Antibody Fv variants against Tpau_2998

The target is protein Tpau_2998 from Tsukamurella paurometabola.

Target sequence: MQPVESSAIEAAGYDPAEQILALRFTGGATYLYYEVPPEVFDDLLAAESTGRFVNGIVKPRFRAVAL

Starting Fv, numbered sequentially along each chain: VH: QVQLVQSGAEVKKPGASVKVSCKASGYTFTDGVMNWMRQAPGQGLEWMGWINLDQGYAKYADKFQGRVTFTLDTSISTAYMELSRLRSDDTAVYYCARERPGQGSDLAYWGQGTLVTVSS VL: DVVMTQSPLSLPVTLGQPASISCRSSQSLLDRFGGTDLHWYLQKPGQSPQLLIYKVSNRFSGVPDRFSGSGSGTDFTLKISRVEAEDVGVYYCMQLKNGKITFGQGTKLEIK

Here is the predicted structure of the unmutated complex.
């Protein structure tokens, strides 16, 4: 997990072998997103707004599970 | 309070298609995914895939890729599963199921099941 | 794909006695962040499956405390401390790894 600059997201982690994206949200909840291509993680880190990227790209396209 | 109500039993001939509906209530429809499963007579449960209830992105299990389509009508809080080119071994009870809000995997809410019989 | 193997497939039990059902996965279900999406369901005769245990060991709302789940990695167990008549049905374990779901074959519990 690494910190990100966002009011909604505290940290992000990525497992390239399993293709799992982990997002820890403000408030402490962590969600795992499955089958996330590595280029999506790269785009998340490069996004001008991490929060908008997550809401517009990640959440609609990938199955999520709360930890 | 959460209810998933499915359409009634269907009898189909081989080669036809079937479309099963699943109407949700008691829970914000667009929150999460809808999963589809089936169970052949006397057999276990088999997952067919899921659809995101907000934007309609769907993932299908490999076995059903190319034969199954998931769709939505959000105006009536209803999800659909259509299976084409039916064979006799597609005879099964078909289920829709959803997770609890915010959980993502625990399939707490199931429809009552829809029997689809495929016979000549 | 992850294969889930249950044993036994048929489980006759005397009322009031304990029962134990094993579920094994072909791959570890432990993710890098310490989570395990392994769940247990009961399908009573003529009914849809109902959730019993989520994430290995957590009882779903309304599930009696005689049901418990345990395990890690590839090896998981559902236990019933004292079987009651209402416990009859087929028990399934289910996993979600990499966004894909598979079920065990089912264990049919009957009162003998």
């Amino acid at each position: 997990m690494q910190p990100v600059e966002s009011s909604a997201i505290e940290a992000a982690g990525y497992d390239p072998a399993e293709q799992i994206l982990a997002l820890r949200f403000t408030g402490g909840a962590t969600y795992l997103y499955y089958e996330v291509p590595p280029e999506v993680f790269d785009d998340l880190l490069a996004a001008e707004s991490t929060g908008r990227f997550v809401n517009g790209i990640v959440k609609p396209r990938f199955r999520a599970v709360a930890l | 309070q959460v209810q998933l109500v499915q359409s009634g039993a269907e009898v189909k001939k081989p080669g036809a298609s079937v479309k099963v509906s699943c109407k949700a209530s008691g829970y914000t429809f667009t929150d999460g995914v809808m999963n589809w499963m089936r169970q052949a007579p006397g057999q276990g449960l088999e997952w067919m895939g899921w659809i995101n209830l907000d934007q309609g992105y769907a993932k299908y299990a490999d076995k059903f890729q190319g034969r199954v389509t998931f769709t939505l009508d959000t105006s009536i809080s209803t999800a659909y599963m259509e299976l084409s080119r039916l064979r006799s071994d597609d005879t099964a009870v078909y289920y829709c199921a959803r997770e609890r809000p915010g959980q993502g995997s625990d399939l707490a809410y199931w429809g009552q099941g829809t029997l689809v019989t495929v016979s000549s | 794909d992850v294969v889930m193997t249950q044993s036994p497939l048929s489980l006759p039990v005397t009322l009031g006695q304990p029962a134990s059902i094993s579920c094994r996965s072909s791959q570890s279900l432990l993710d890098r962040f310490g989570g395990t999406d392994l769940h247990w369901y009961l399908q009573k005769p003529g009914q849809s499956p109902q959730l019993l245990i989520y994430k290995v060991s957590n009882r779903f709302s309304g599930v009696p405390d005689r049901f418990s789940g345990s395990g890690s990695g590839t090896d998981f167990t559902l236990k019933i401390s004292r079987v009651e008549a209402e416990d009859v049905g087929v028990y399934y374990c289910m996993q979600l790894k990499n966004g894909k779901i598979t079920f065990g074959q089912g264990t049919k519990l009957e009162i003998k």

All structures and binding changes here come from a computational model judging predicted interfaces, not from measurement.

Step 1. Problem: What does light-chain p.Gly35Trp do in CDR-L1? Solution: The variant ranks worse than the start, which remains the parent sequence. Neither antibody can be placed reliably on the target, so no contact explains the cost of the bulky indole.

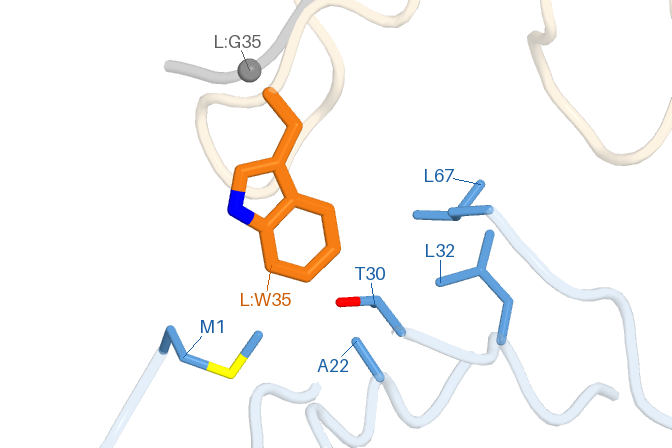
Light-chain p.Gly35Trp near target Met1, Leu32 and Leu67, with the old binder laid onto the new pose, the old side chain gray, the new one orange and target residues blue. These views use one predicted model apiece and draw its polar contacts as dashes; the text counts only contacts that most of the models share.

Step 2. Problem: How does light-chain p.Asn98Thr fare in CDR-L3? Solution: The modelled interface improves, and this becomes the parent sequence. The Fv now takes a credible pose, although Thr98 only grazes target Glu18, Tyr34 and Glu35. The branched threonine may act by shaping its loop.

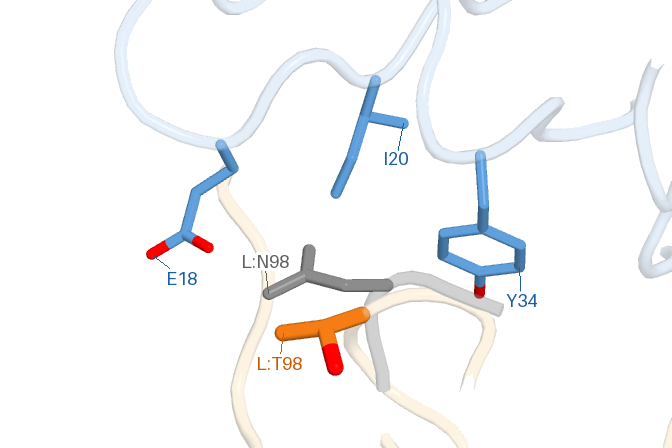
Light-chain p.Asn98Thr with target Glu18, Ile20 and Tyr34.

Step 3. Problem: What follows from light-chain p.Leu96Lys in CDR-L3? Solution: The Fv is predicted to bind worse, so leucine stays. Leu96 rests against target Tyr34 and Arg63, while the lysine variant has no dependable pose. A positive charge beside that arginine is probably unwelcome.

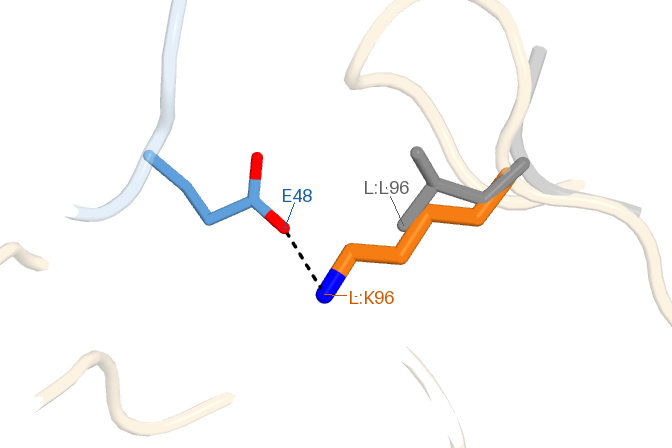
Light-chain p.Leu96Lys with target Glu48, the old binder overlaid on the new pose.

Step 4. Problem: Where does light-chain p.Lys55Val, in CDR-L2, rank? Solution: It ranks worse than the parent sequence and is dropped. Lys55 donates a hydrogen bond to the backbone of target Ala66. Valine's short, nonpolar side chain cannot do so, which may be why the pose becomes uncertain.

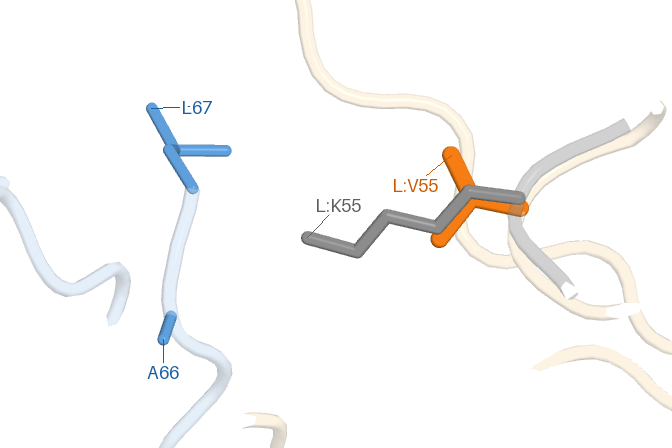
Light-chain p.Lys55Val with target Ala66 and Leu67.

Step 5. Problem: What happens with heavy-chain p.Asn35Gln/p.Ser105Leu, in CDR-H1 and CDR-H3? Solution: The modelled interface deteriorates, and neither swap is kept. In the parent sequence, Asn35 hydrogen-bonds to target Arg63 and Ser105 lies against target Val65. The variant lacks a trustworthy pose, perhaps because either larger side chain crowds a close fit.

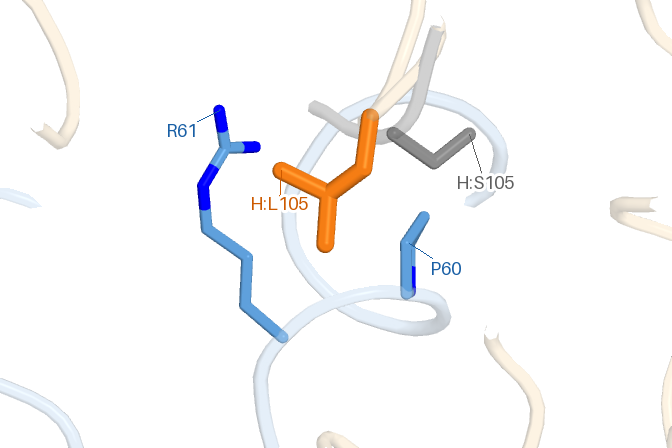
Heavy-chain p.Ser105Leu with target Pro60 and Arg61, the old binder overlaid on the new pose.

Step 6. Problem: How does the Fv respond to light-chain p.Phe33Met/p.Ile101Asp, in CDR-L1 and CDR-L3? Solution: It is predicted to bind worse, and the pair is discarded. The Phe33 ring covers target Gly13, Tyr14, Asp15, Ile20, Ala22 and Leu32, whereas Ile101 merely brushes target Arg63. Losing the ring plausibly unsettles the pose, though the new charge could also be responsible.

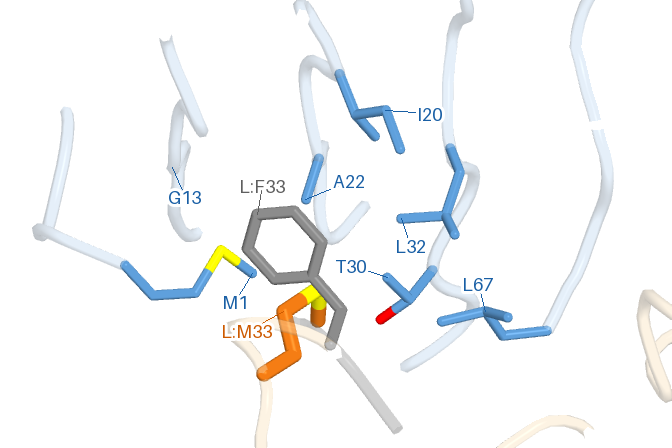
Light-chain p.Phe33Met with target Gly13, Ile20, Ala22 and Leu32.

Step 7. Problem: What comes of light-chain p.Asp37Met/p.Gly99Met, in CDR-L1 and CDR-L3? Solution: This pair ranks worse, and the parent sequence stands. Before the swaps, Asp37 hydrogen-bonds to target Tyr34, and Gly99 lightly touches target Tyr34 and Arg63. Afterwards no reliable pose emerges. There may be too little room where glycine sits, but the two effects cannot be separated.

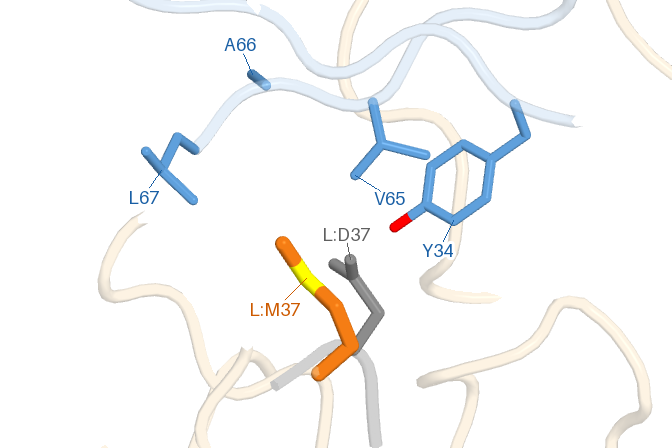
Light-chain p.Asp37Met with target Tyr34, Val65 and Leu67.

Step 8. Problem: What is the effect of light-chain p.Arg32Ile in CDR-L1? Solution: Predicted binding is worse, so arginine is retained. Arg32 hydrogen-bonds to the backbone of target Tyr14 and leans on target Asp15. Isoleucine brings neither a side-chain donor nor a complementary charge, a likely reason its pose is doubtful.

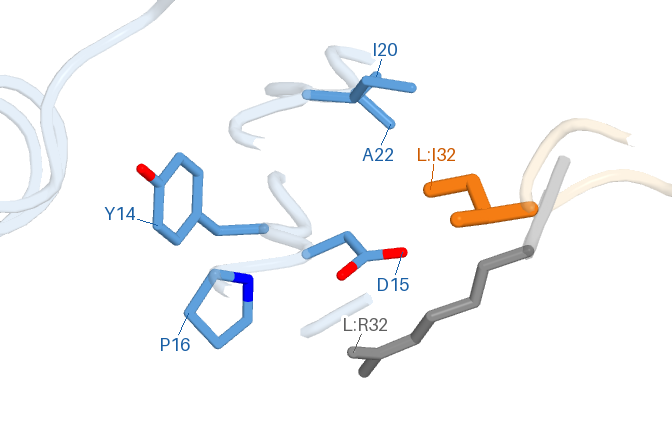
Light-chain p.Arg32Ile with target Tyr14, Asp15 and Pro16.

Step 9. Problem: How does heavy-chain p.Gln55Ser/light-chain p.Asp37Phe, in CDR-H2 and CDR-L1, compare? Solution: The modelled interface improves greatly, and both swaps enter the parent sequence. Ser55 keeps glutamine's contact with target Pro60 and adds a hydrogen bond to its backbone. Phe37 gives up aspartate's bond to target Tyr34 and settles on target Leu32, Val65 and Leu67, a nonpolar patch that should suit a phenyl ring. Elsewhere, the heavy-chain Gly102 backbone bonds to target Tyr31, and light-chain Phe33 reaches target Met1. Neither swap can be credited alone.

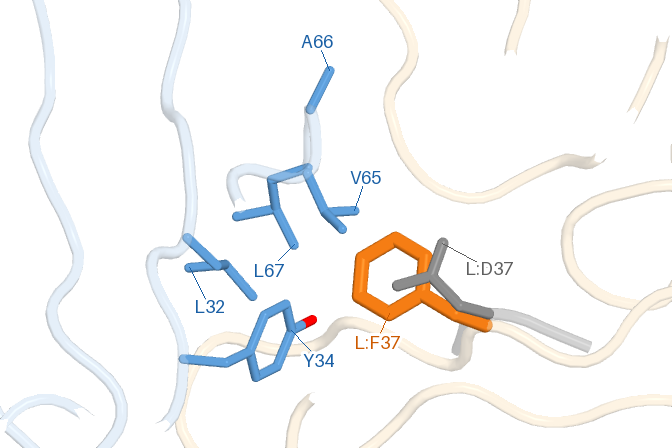
Light-chain p.Asp37Phe with target Leu32, Tyr34, Val65 and Leu67.

Step 10. Problem: What does heavy-chain p.Glu99Trp/light-chain p.Gly34Phe do in CDR-H3 and CDR-L1? Solution: The variant ranks far worse and is set aside. In the parent sequence, Glu99 forms a salt bridge with target Arg63 and Gly34 skims target Leu67. The pose is now unreliable, possibly because one or both rings do not fit.

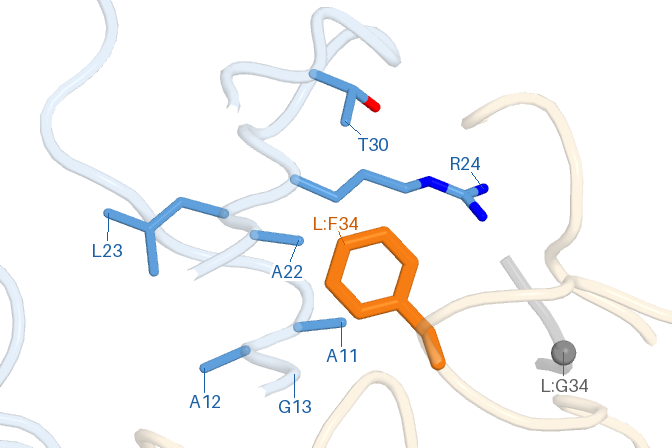
Light-chain p.Gly34Phe with target Ala12, Ala22, Arg24 and Thr30, the old binder overlaid on the new pose.

Step 11. Problem: How does light-chain p.Asp31Trp/p.Arg32Val fare in CDR-L1? Solution: The modelled interface deteriorates, so the parent sequence holds. Aspartate hardly meets target Ile20 and Leu32, while Trp31 presses on both and on target Tyr34. Val32, like arginine, contacts target Asp15. Other contacts come and go, and heavy-chain Gly102 loses its bond to target Tyr31. The added packing does not explain the result; removing a positive charge near target Asp15 might, as in step 8.

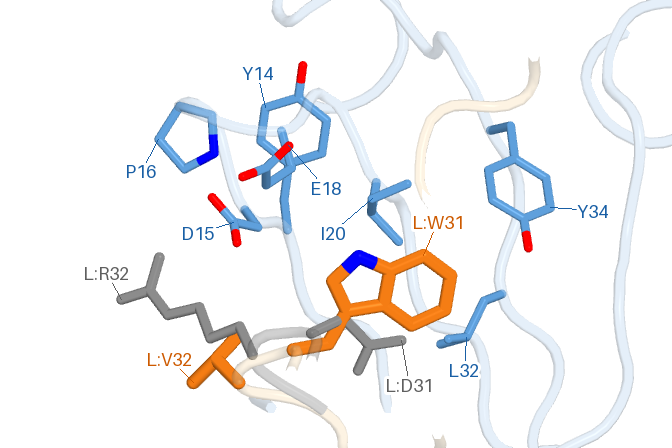
Light-chain p.Asp31Trp/p.Arg32Val with target Asp15, Ile20, Leu32 and Tyr34.

Step 12. Problem: What follows from heavy-chain p.Glu99Ser/light-chain p.Leu96Phe, in CDR-H3 and CDR-L3? Solution: The ranking is about the same, and the pair is not adopted. Ser99 loses the salt bridge to target Arg63 and finds no steady partner, while Phe96 preserves leucine's contacts with target Tyr34, Arg63 and Val65. The bridge seems dispensable, unless phenylalanine compensates, which points toward bulk as the trouble in step 10.

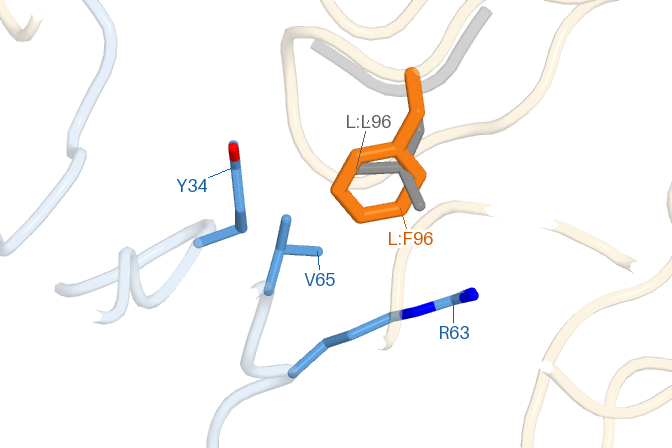
Light-chain p.Leu96Phe with target Tyr34, Arg63 and Val65.

Step 13. Problem: Where does heavy-chain p.Gln103Ser/light-chain p.Asp31Asn, in CDR-H3 and CDR-L1, rank? Solution: It ranks slightly better and becomes the parent sequence. Ser103 keeps the backbone-to-backbone hydrogen bond with target Ala66. Asn31 stays peripheral, brushing target Glu18 and Tyr34 as well as Ile20 and Leu32. Bonds from heavy-chain Gly102 to target Tyr31 and light-chain Lys55 to target Ala66 disappear, so the contacts do not explain the gain. Shedding a negative charge near target Glu18 may help.

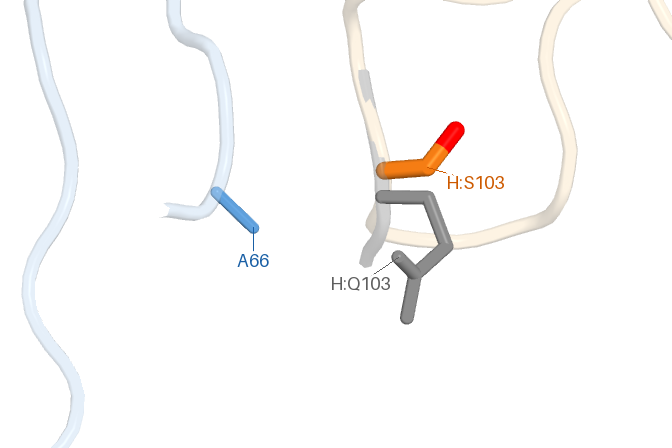
Heavy-chain p.Gln103Ser with target Ala66.

Step 14. Problem: What happens with heavy-chain p.Asn52Lys/light-chain p.Lys97Asn, in CDR-H2 and CDR-L3? Solution: The Fv is predicted to bind worse, and both swaps are dropped. Lys52 retains asparagine's hydrogen bond to the target Lys59 backbone, adds one to the target Phe62 backbone and lies against target Pro60 and Phe62. Asn97, however, forfeits a salt bridge with target Glu18, and neighbouring light-chain Leu96 slips off target Arg63 and Val65. These losses probably outweigh the gains.

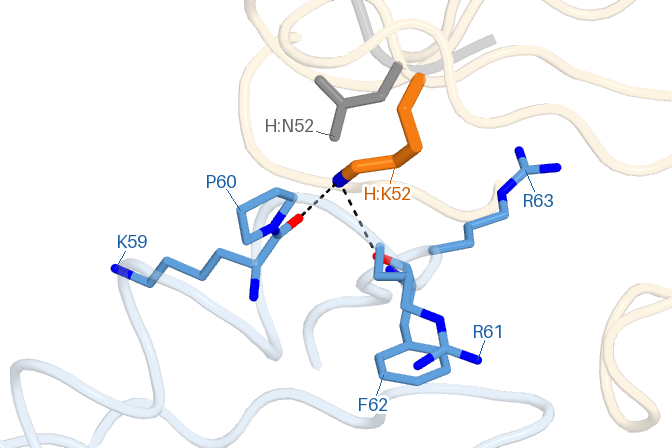
Heavy-chain p.Asn52Lys with target Lys59, Pro60, Phe62 and Arg63.

Step 15. Problem: What comes of heavy-chain p.Asn35Glu/p.Gly104Tyr, in CDR-H1 and CDR-H3? Solution: Predicted binding holds about level, leaving the parent sequence unchanged. Glu35 turns a hydrogen bond with target Arg63 into a salt bridge, and heavy-chain Glu99 also pairs with that arginine. Tyr104 trades glycine's backbone bond to target Arg63 for contact with target Tyr31. Light-chain Phe37 meanwhile leaves target Leu32 and Leu67, which may cancel any benefit.

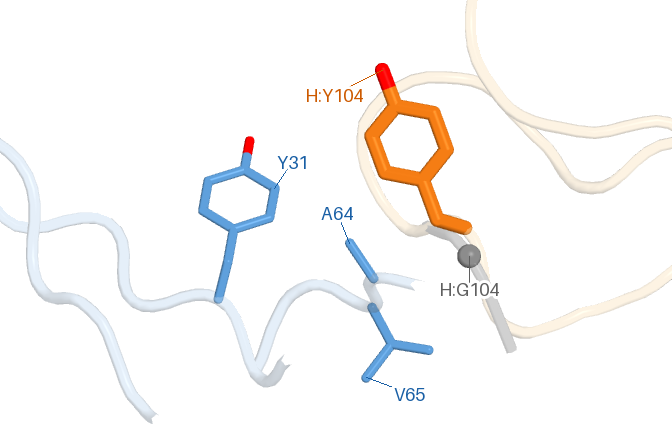
Heavy-chain p.Gly104Tyr with target Tyr31, Ala64 and Val65.

Step 16. Problem: How does heavy-chain p.Val33Ser/p.Ser103Leu, in CDR-H1 and CDR-H3, compare? Solution: It roughly ties with the parent sequence and is not carried forward. Valine and serine alike scarcely reach target Arg63. Leu103 keeps the backbone bond to target Ala66 and adds packing against target Tyr31 and Ala64. Perhaps offsetting this, heavy-chain Gly104 loses its bond to target Arg63, and light-chain Leu96 parts from target Val65.

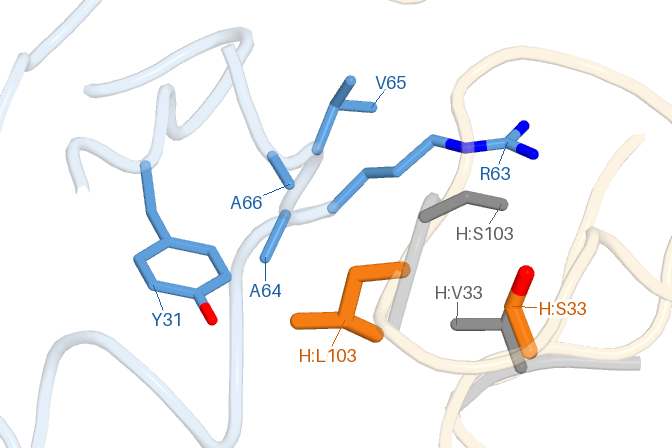
Heavy-chain p.Val33Ser/p.Ser103Leu with target Tyr31, Arg63, Ala64 and Ala66.

Step 17. Problem: What does heavy-chain p.Asn52Lys do by itself in CDR-H2? Solution: The ranking hardly moves, and asparagine stays. Lysine again bonds to the backbones of target Lys59 and Phe62, but heavy-chain Trp50 leaves target Phe62 and heavy-chain Lys59 loses its salt bridge with target Glu35. Since this swap is neutral alone, light-chain p.Lys97Asn is the likely liability in step 14.

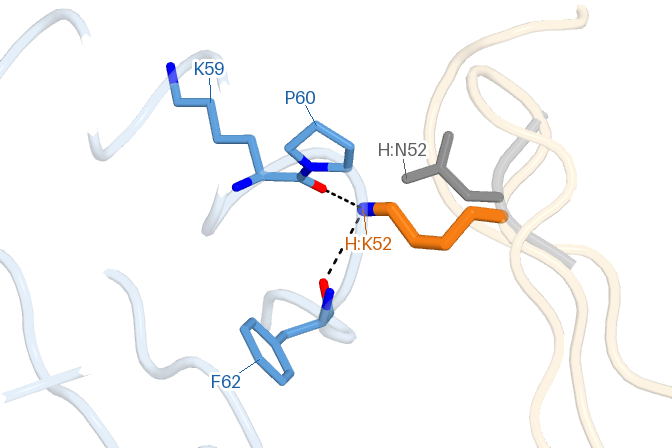
Heavy-chain p.Asn52Lys with target Lys59, Pro60 and Phe62.

Step 18. Problem: What is the effect of heavy-chain p.Asn35Gln/light-chain p.Phe37Leu, in CDR-H1 and CDR-L1? Solution: The modelled interface deteriorates sharply, and the pair is rejected. Gln35 fails to keep the hydrogen bond to target Arg63. Leu37 still meets target Val65 but misses target Leu32 and Leu67, and light-chain Leu96 loses target Tyr34 and Arg63. Glutamine may be too long, leucine too small, or both.

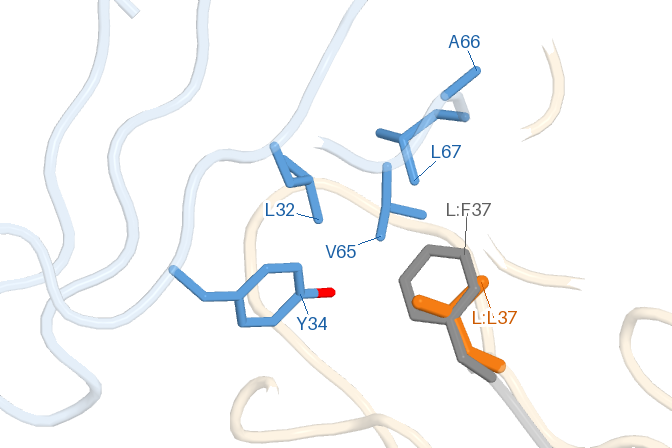
Light-chain p.Phe37Leu with target Leu32, Val65 and Leu67.

The best design overall comes from step 13. It carries heavy-chain p.Gln55Ser/p.Gln103Ser and light-chain p.Asp31Asn/p.Asp37Phe/p.Asn98Thr, ranks far better than the start and has a confidently predicted interface.

Final Fv: VH: QVQLVQSGAEVKKPGASVKVSCKASGYTFTDGVMNWMRQAPGQGLEWMGWINLDSGYAKYADKFQGRVTFTLDTSISTAYMELSRLRSDDTAVYYCARERPGSGSDLAYWGQGTLVTVSS VL: DVVMTQSPLSLPVTLGQPASISCRSSQSLLNRFGGTFLHWYLQKPGQSPQLLIYKVSNRFSGVPDRFSGSGSGTDFTLKISRVEAEDVGVYYCMQLKTGKITFGQGTKLEIK

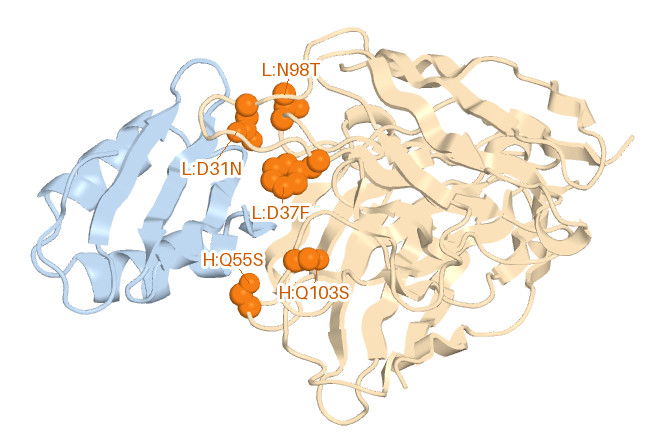
The final complex, with the target pale blue, the binder pale orange and side chains that differ from the start as orange spheres.

What does this target want from a binder? The predictions favor aromatic rings on its nonpolar patches: light-chain Phe33 over target Ile20, Ala22 and Leu32, and light-chain Phe37 over target Leu32, Val65 and Leu67. Light-chain position 96 suits leucine or phenylalanine. Positive charges are favored at light-chain Arg32 and Lys97, opposite target Asp15 and Glu18, and at light-chain Lys55, which bonds to the target Leu67 backbone in the final model.

On the heavy-chain side, the predictions favor compact hydrogen-bonding residues: Asn35 and the Gly104 backbone for target Arg63, and Asn52 and Ser55 for the backbone of target Lys59 and Pro60. Heavy-chain Trp50 covers target Phe62 and Arg63, and heavy-chain Lys59 pairs with target Glu35. Heavy-chain position 103 bonds through its backbone and tolerates varied side chains.

The predictions argue against lysine at light-chain 96 and tryptophan at light-chain 35. Less certainly, because the swaps come in pairs, they disfavor bulk at light-chain 34 and 99 or heavy-chain 99 and 105, glutamine at heavy-chain 35, and replacing either CDR-L1 phenylalanine. New contacts bring little predicted benefit when they displace existing ones.